The target is a RidA family protein from Streptosporangiaceae.

Target sequence: MPEGRISSGGPWEDRYGYARAVVAGPHVLVSGCTATVGGEVQHVGDAYRQTLTAFSIALDAVEKAGTTRADVVRTRMFVVNADDFDAVGKAHGEIFGDVRPACTSVQIAGLVDRRMLVEVEVEAYRAASGGGG

Starting antibody Fv, numbered sequentially along each chain: VH: EVQLQESGAELMKPGASVKISCKATGYTFTSKVIEWIKQRPGHSLEWIGEINLKKGEAYYNEKVKGKVTFTADASSNTAYMQLSSLTSEDSAVYYCARRDRAHLYWGQGTTLTVSS VL: DIELTQSPATLSVTPGDSVSLSCRASQSVFRFLHWYQQKSHESPRLLIKYASTRESGIPSRFSGSGSGTDFTLSINSVETEDFGVYFCQQDFVQPETFGGGTKLDIK

A model of the two together, with the target as the first chain:
């Protein structure tokens, strides 16, 4: 695996050629996450809980890359049902309300499994420390 | 405000089947899922599985595969759990629950006693 | 399945004592760990959600801490109505699982 790649150990990463996260200079780029653990979609029918789970998986990668939730500067939510925007937004606000990242939320036609209601992306930025880093 | 009303206590013989109901009333649903949870006397709570009230799609704990069947009637906001081939191990209180974010709204429980 | 191990199994205290109850997960559940109180012949009652957030209406003597695999429920100055069984629950991964419980008894 190239330098600066973080694996989540999933079999599809090797098959389709992607990493859970990529460190590129000050940027941490996390691949899309759904509420899927051990190959099974969690919290079927509950977009609020799926959003919490998906972001927890993404934030685990942010931590493994040497950054924190406070370093997140961009979030994206891909929402299958328009009726779920409020639930997804509320979950986002509970996680990032004190961080205030640039956020995009859009409706999409669907995800690879019909039980998936939302997919999320996270980008973190490790700014030079205030002392001259 | 959500209320969940379960059917009454059941006394059953080994080998029989029983169907427990859970009716949801007085609410604004943020989730369309009813969860089922078992508690044997002196034991912890065990998640049995869940059913989507609108779609009728069910997901079961692997430990109860073949024992339990969930159904639902979306028009009456009622979920059902059928247990088959009853044994004394099935004697327990069975709860239904609905989730609003982190908070589970629990039914009062249905006591099932299986005695020879 | 994620196993939750609670300790101690039974804790006998005098009203006014402060106690801590432990819950350990077999793998990380992040902050998706919740605490319930169950009194005899009652449904469980949510006390603490997401490891540390007290549910509305729960007295401030209850607090939760921890993340990942190790979690603690603390009760400052136990009152007589606090006696009962306490369960931790994770809902990060299905099947949702519960700890074996800690019984809080009056001594």
């Amino acid at each position: 695996m190239p330098e600066g790649r973080i694996s989540s150990g999933g079999p599809w990463e090797d098959r389709y050629g992607y990493a859970r996260a990529v460190v590129a200079g000050p940027h941490v780029l996390v691949s899309g996450c759904t509420a899927t653990v051990g190959g099974e979609v969690q919290h079927v029918g509950d977009a609020y809980r799926q959003t919490l789970t998906a972001f927890s998986i993404a934030l685990d990668a942010v931590e493994k890359a040497g950054t924190t939730r406070a370093d997140v500067v961009r979030t994206r939510m891909f929402v299958v049902n328009a009726d779920d925007f409020d639930a997804v937004g509320k979950a986002h606000g509970e996680i990032f309300g004190d961080v205030r990242p640039a956020c995009t939320s859009v409706q999409i036609a669907g995800l690879v499994d019909r039980r998936m209601l939302v997919e999320v992306e996270v980008e973190a930025y490790r700014a030079a420390s205030g002392g001259g880093g | 405000e959500v209320q969940l009303q379960e059917s009454g206590a059941e006394l059953m013989k080994p080998g029989a089947s029983v169907k427990i109901s859970c009716k949801a009333t007085g609410y604004t649903f943020t989730s369309k899922v009813i969860e089922w949870i078992k508690q044997r006397p002196g034991h912890s709570l065990e998640w049995i599985g869940e059913i989507n009230l609108k779609k009728g799609e069910a997901y079961y704990n692997e430990k109860v595969k073949g024992k339990v069947t969930f159904t639902a009637d979306a028009s009456s906001n009622t979920a059902y759990m059928q247990l088959s081939s009853l044994t004394s191990e099935d004697s327990a209180v069975y709860y239904c629950a609905r989730r609003d974010r982190a908070h589970l709204y629990w039914g009062q429980g249905t006591t099932l006693t299986v005695s020879s | 399945d994620i196993e939750l191990t609670q300790s101690p199994a039974t804790l006998s205290v005098t009203p006014g004592d402060s106690v801590s109850l432990s819950c350990r997960a077999s793998q990380s559940v992040f902050r998706f760990l919740h605490w319930y109180q169950q009194k005899s012949h009652e449904s469980p009652r949510l006390l603490i959600k997401y490891a540390s957030t007290r549910e509305s209406g729960i007295p401030s003597r209850f607090s939760g801490s921890g993340s990942g695999t190790d979690f603690t429920l603390s009760i400052n100055s136990v009152e007589t109505e606090d006696f009962g069984v306490y369960f931790c629950q994770q809902d990060f991964v299905q099947p949702e699982t519960f700890g074996g419980g800690t019984k809080l008894d009056i001594k």

All structures and changes in binding described here are computational predictions, unconfirmed by measurement.

## Trial 1: VH 101 and VL 30

VH Arg101Val with VL Phe30Tyr ranks far below the starting design. Originally, VH Arg101 in CDR-H3 rests against target Tyr48 and forms a salt bridge with Glu94, while VL Phe30 in CDR-L1 lies against Ser56 and Asp60. (Residues without VH or VL are the target's.) Valine cannot form that bridge, but the variant has no reliable pose, so the cause is uncertain.

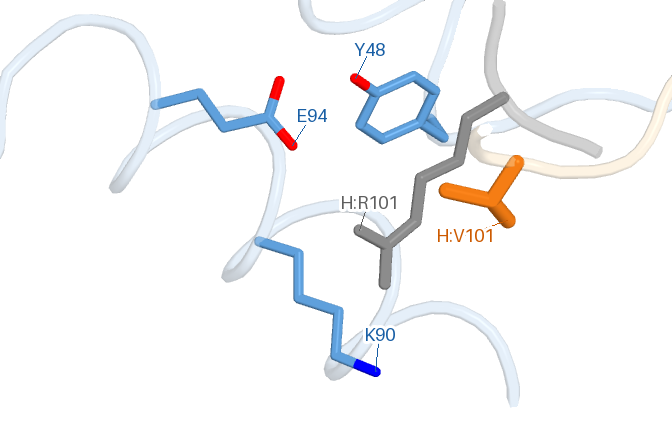
VH Arg101Val, overlaid on the earlier pose near Tyr48, Lys90 and Glu94, with the old side chain gray, the new one orange and target residues blue. Only one of the repeated predictions is pictured each time, with dashes for its possible hydrogen bonds; only those that persist from model to model count as bonds in the text.

## Trial 2: VH 50 and 101

VH Glu50Met with VH Arg101His is predicted to destabilize the complex greatly. VH Glu50 in CDR-H2 only grazes Val44, and histidine, shorter than arginine and mostly neutral, may pair poorly with Glu94. Again, no dependable pose emerges.

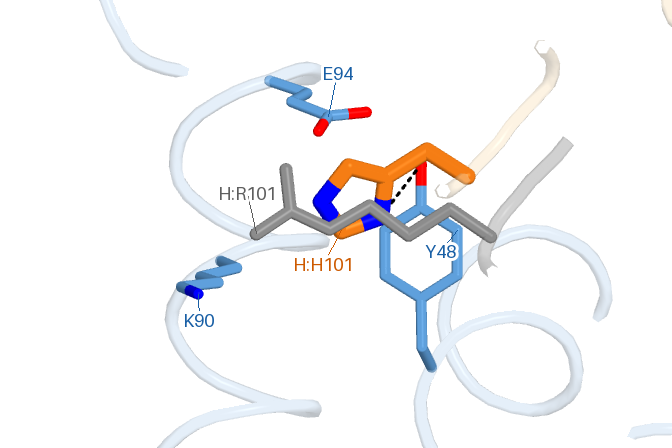
VH Arg101His beside Tyr48, Lys90 and Glu94.

## Trial 3: VH 59 and VL 93

With VH Tyr59Phe and VL Val93Asp, the design is much less likely to bind, by the model. The original residues touch loop valines: VH Tyr59 meets Val44, and VL Val93 in CDR-L3 meets Val37. Placing a charge against Val37 could be costly, though the model cannot place this variant confidently.

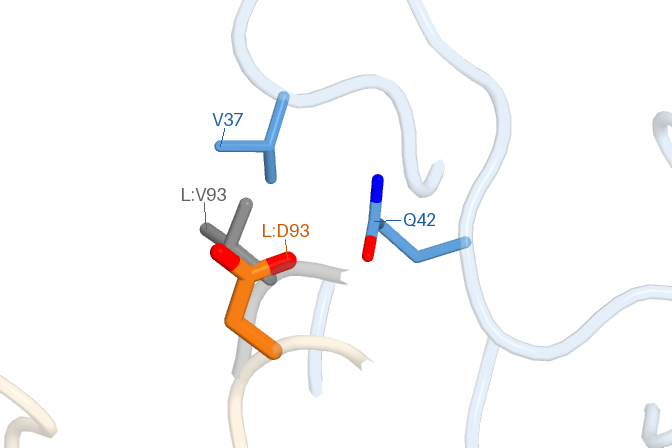
VL Val93Asp near Val37 and Gln42.

## Trial 4: VH 99 and 101

VH Arg99Glu with VH Arg101Glu ranks lower. The arginines sit near like charges, Arg49 and Lys90 respectively, and the glutamates turn both encounters into salt bridges. However, VH Glu99 now neighbors Asp46, and VH Glu101 faces Glu94, the arginine's former partner. On this mixed surface, reversing a charge seems to exchange one repulsion for another.

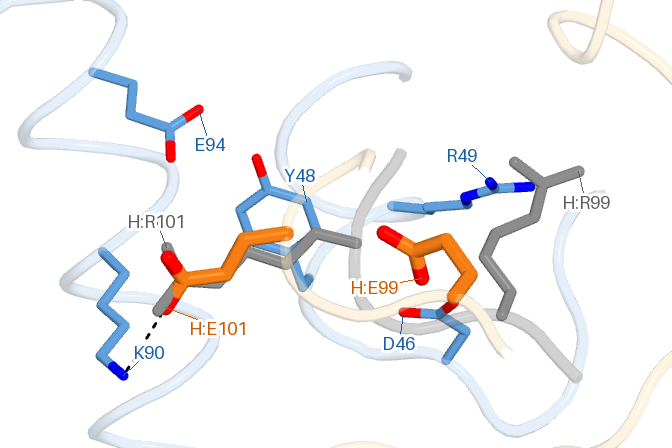
VH Arg99Glu and Arg101Glu among Asp46, Tyr48, Arg49, Lys90 and Glu94.

## Trial 5: VL 30 and 91

Predicted binding is sharply reduced by VL Phe30Ser with VL Asp91Tyr. VL Asp91 in CDR-L3 forms a salt bridge with Arg49 and a backbone hydrogen bond to His43. Tyrosine removes that charge while serine shrinks the CDR-L1 contact surface. Without a trustworthy pose, either could be responsible.

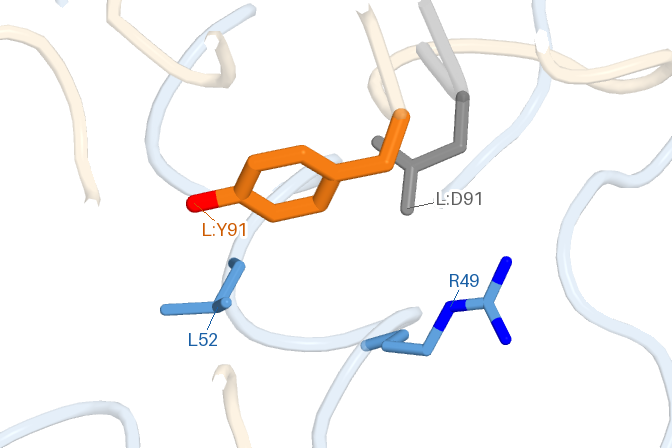
VL Asp91Tyr near Arg49 and Leu52.

## Trial 6: VL 30 and 32

The modelled interface improves with VL Phe30Leu and VL Phe32Ile, and this becomes the running best. VL 30 keeps Asp60 and trades Ser56 for Ile57, while VL 32 keeps Ser56 and trades Leu52 for Thr53.

The pose shifts, giving VH Arg101 and VH Ala102 backbone hydrogen bonds to Tyr48, and framework residue VL Lys49 a salt bridge with Glu94. Smaller aliphatic side chains may let the Fv settle better against the helix, though neither mutation is tested alone.

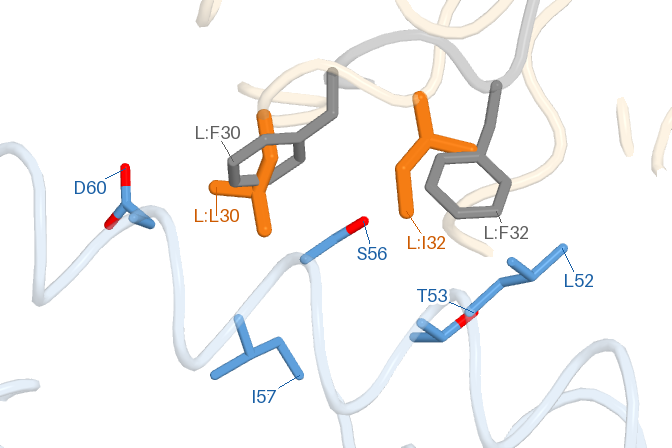
VL Phe30Leu and Phe32Ile along Leu52, Thr53, Ser56, Ile57 and Asp60.

## Trial 7: VL 30 and 50

VL Leu30Thr with VL Tyr50Arg is predicted to stabilize the complex, and both are carried into the new running best. VL Thr30 gives up Ile57, keeps Asp60 and hydrogen-bonds to Ser56. In CDR-L2, VL Arg50 replaces tyrosine's contact with Leu52 by a salt bridge to Glu94. These polar pairings apparently outweigh the loss of both backbone hydrogen bonds to Tyr48.

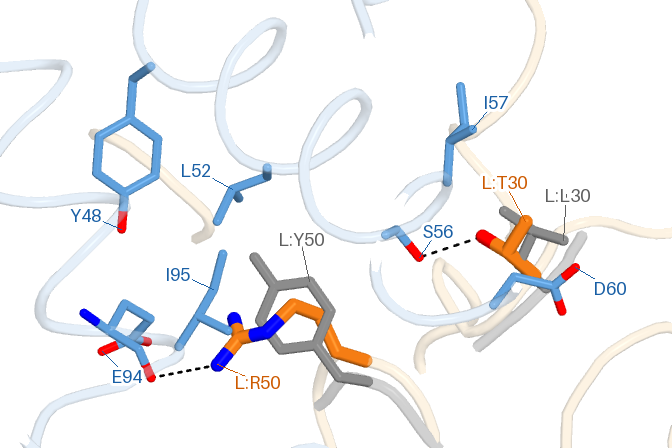
VL Leu30Thr and Tyr50Arg with Leu52, Ser56, Ile57, Asp60 and Glu94.

## Trial 8: VH 102 and VL 50

VH Ala102Ser with VL Arg50Tyr ranks far below the running best. VH 102 makes little contact either way, and the restored tyrosine merely brushes Leu52, forfeiting the bridge to Glu94. VL Thr30 also loses its Ser56 hydrogen bond and VL Arg31 its salt bridge with Glu63. A new pairing of VH Arg99 with Asp46 does not appear to compensate.

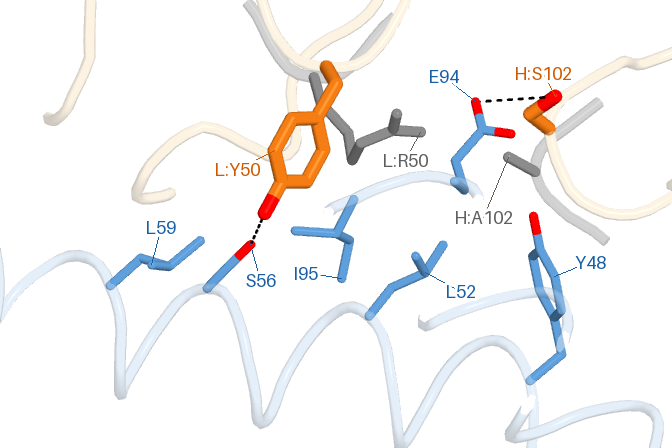
VL Arg50Tyr and VH Ala102Ser near Tyr48, Leu52 and Glu94.

## Trial 9: VH 101 and VL 50

The modelled interface deteriorates with VH Arg101Tyr and VL Arg50Tyr. VH Tyr101 keeps contact with Tyr48 and Lys90, hydrogen-bonds to both and removes a like-charge pairing. VL Tyr50 touches Leu52 and Glu94 but cannot form a salt bridge. That loss, shared with trial 8, suggests that arginine matters at VL 50.

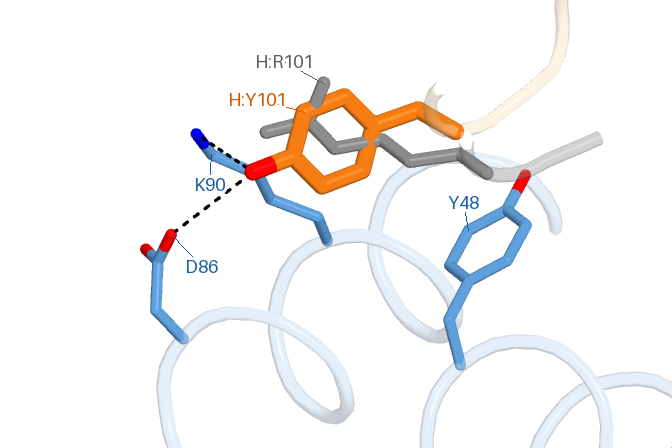
VH Arg101Tyr beside Tyr48, Asp86 and Lys90.

## Trial 10: VL 31 and 93

VL Arg31Ser with VL Val93Tyr is less likely to bind, by the model. Serine exchanges the Glu63 salt bridge for a backbone hydrogen bond to Ser56. Tyrosine keeps Val37 and reaches Gln42, but neighboring VL Gln94 loses its hydrogen bond to the His43 backbone. The added contacts may be worth less than those displaced.

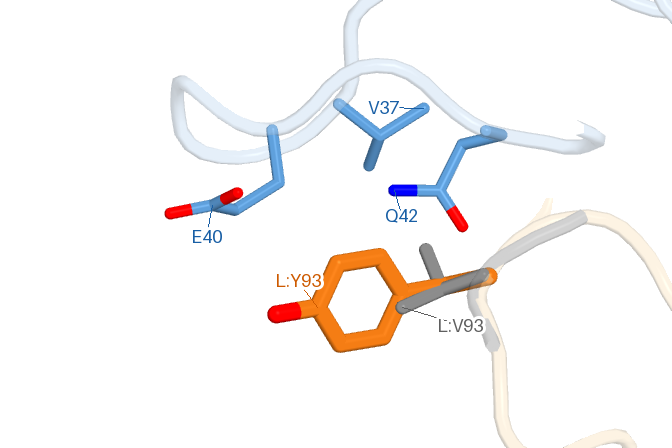
VL Val93Tyr near Val37, Glu40 and Gln42.

## Trial 11: VH 99 and VL 92

VH Arg99Gln with VL Phe92Lys greatly reduces predicted binding. Glutamine stays against Arg49 without repelling it. Lysine gains hydrogen bonds to Thr53 and Ser56 and a salt bridge with Asp60, but abandons phenylalanine's packing against Val37, Thr53 and Ile57. The bridges from VL Arg31 to Glu63 and VL Lys49 to Glu94 also disappear. New polar contacts seem a poor substitute.

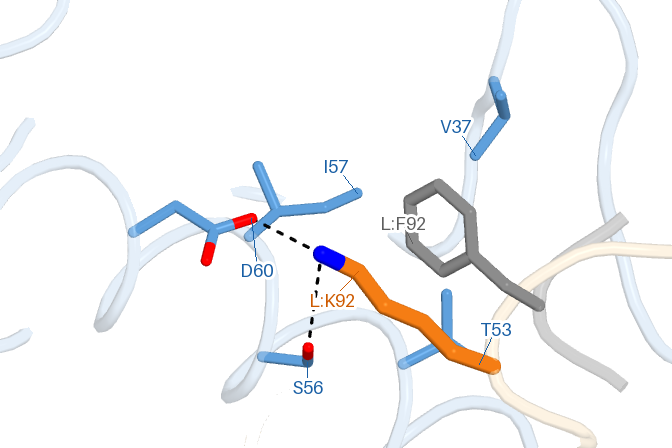
VL Phe92Lys among Val37, Thr53, Ser56, Ile57 and Asp60.

## Trial 12: VH 59 and VL 30

Predicted binding is essentially unchanged by VH Tyr59Phe with VL Thr30Gly, so the running best stands. Phenylalanine still meets Val44, suggesting that the hydroxyl is dispensable and pointing toward VL Val93Asp in trial 3. Glycine loses the Ser56 hydrogen bond, and VL Arg31 and VL Lys49 lose their bridges. Possibly offsetting this, VL Ser28 hydrogen-bonds to Asp60 and VH Arg101 regains Glu94.

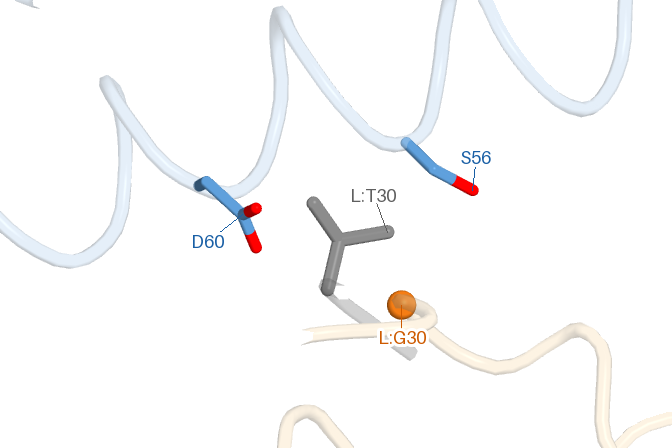
VL Thr30Gly beside Ser56 and Asp60.

## Trial 13: VH 35 and VL 92

VH Glu35Pro with VL Phe92Leu ranks much lower. Proline removes a CDR-H1 salt bridge to Arg49 and may distort the backbone. Leucine retains Val37 and Thr53 but no longer reaches Ile57. With both a charged and a hydrophobic contact gone, their shares cannot be separated.

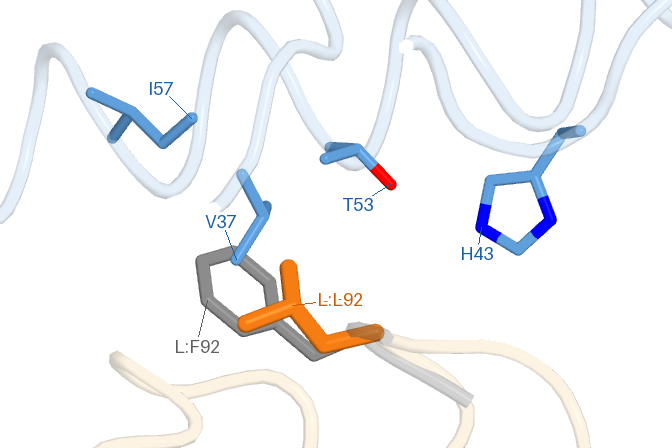
VL Phe92Leu near Val37, His43, Thr53 and Ile57.

## Trial 14: VL 30 and 92

With VL Thr30Tyr and VL Phe92Ser, the modelled interface deteriorates severely. Tyrosine lies against Ser56 and Ile57 but lacks threonine's hydrogen bond, and serine hardly reaches Val37 or Thr53. Alongside the lysine and leucine variants, this suggests that VL 92 needs a large hydrophobic side chain.

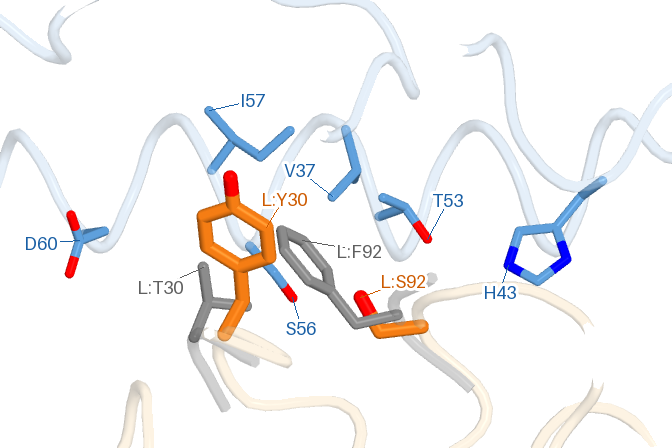
VL Phe92Ser and Thr30Tyr around Val37, Thr53, Ser56, Ile57 and Asp60.

## Trial 15: VL 30 and 94

VL Thr30Leu with VL Gln94Tyr ranks about level with the running best, which is retained. Leucine trades the Ser56 hydrogen bond for contact with Ile57. Tyrosine preserves the hydrogen bonds to Gln42 and His43 and adds one to the Val44 backbone, while VH Tyr59 loses touch with Val44. Gains and losses may cancel.

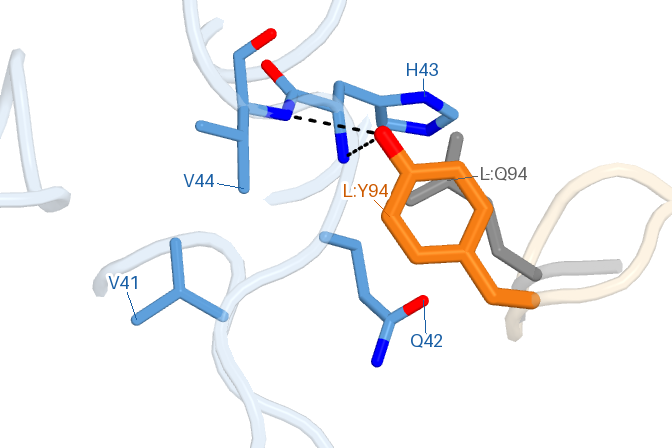
VL Gln94Tyr along Gln42, His43 and Val44.

## Trial 16: VH 52 and VL 96

VH Asn52Lys with VL Glu96Arg is predicted to destabilize the complex strongly. Lysine turns a glancing contact with Gly45 into a hydrogen bond to its backbone. VL Arg96, however, puts a positive charge where glutamate paired with Arg49, and VH Glu35 loses its bridge to Arg49 too. Disrupting this acidic cluster is the likeliest cause.

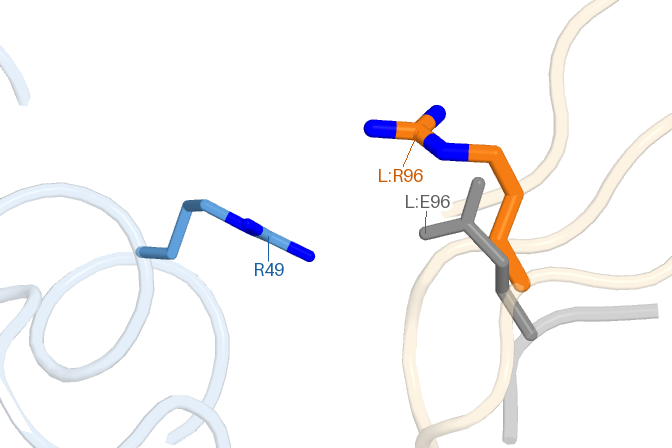
VL Glu96Arg beside Arg49.

## What the predictions favor

The overall best design comes from trial 7 and carries VL Phe30Thr, VL Phe32Ile and VL Tyr50Arg. It ranks far above the start, with a moderately confident predicted interface.

Final sequence: VH: EVQLQESGAELMKPGASVKISCKATGYTFTSKVIEWIKQRPGHSLEWIGEINLKKGEAYYNEKVKGKVTFTADASSNTAYMQLSSLTSEDSAVYYCARRDRAHLYWGQGTTLTVSS VL: DIELTQSPATLSVTPGDSVSLSCRASQSVTRILHWYQQKSHESPRLLIKRASTRESGIPSRFSGSGSGTDFTLSINSVETEDFGVYFCQQDFVQPETFGGGTKLDIK

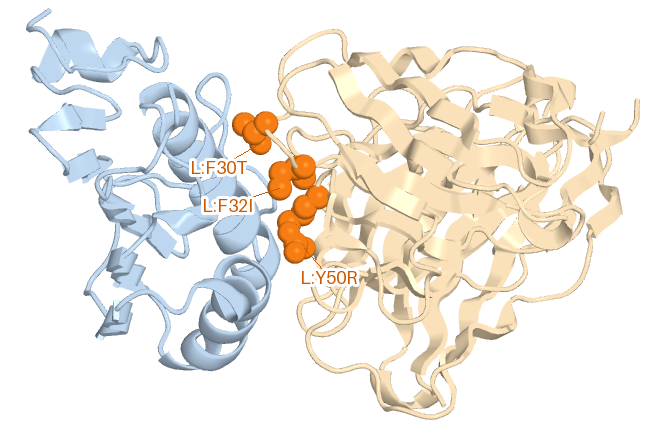
The whole final complex, with the target pale blue, the binder pale orange and side chains that differ from the start as orange spheres.

Because mutations come in pairs, preferences at single positions are inferences. The predictions favor acids around Arg49, supplied by VH Glu35, VH Glu50, VL Asp91 and VL Glu96. They favor positive partners for the target's helical glutamates: VL Lys49 and VL Arg50 for Glu94, and VL Arg31 for Glu63.

Hydrophobic contact appears best supplied by phenylalanine at VL 92, spanning Val37, Thr53 and Ile57, supported by valine at VL 93 and an aromatic ring at VH 59. VL Gln94 hydrogen-bonds to the Gln42–His43 loop, where tyrosine also seems tolerated, and VH Arg101 rests against Tyr48 and Lys90. Near Ser56, the model prefers compact side chains at VL 30 and 32 to the original phenylalanines, with some latitude at VL 30.

The predictions argue against removing acids around Arg49, shrinking or charging VL 92, placing an acid against Val37, and reversing a charge without considering all its neighbors.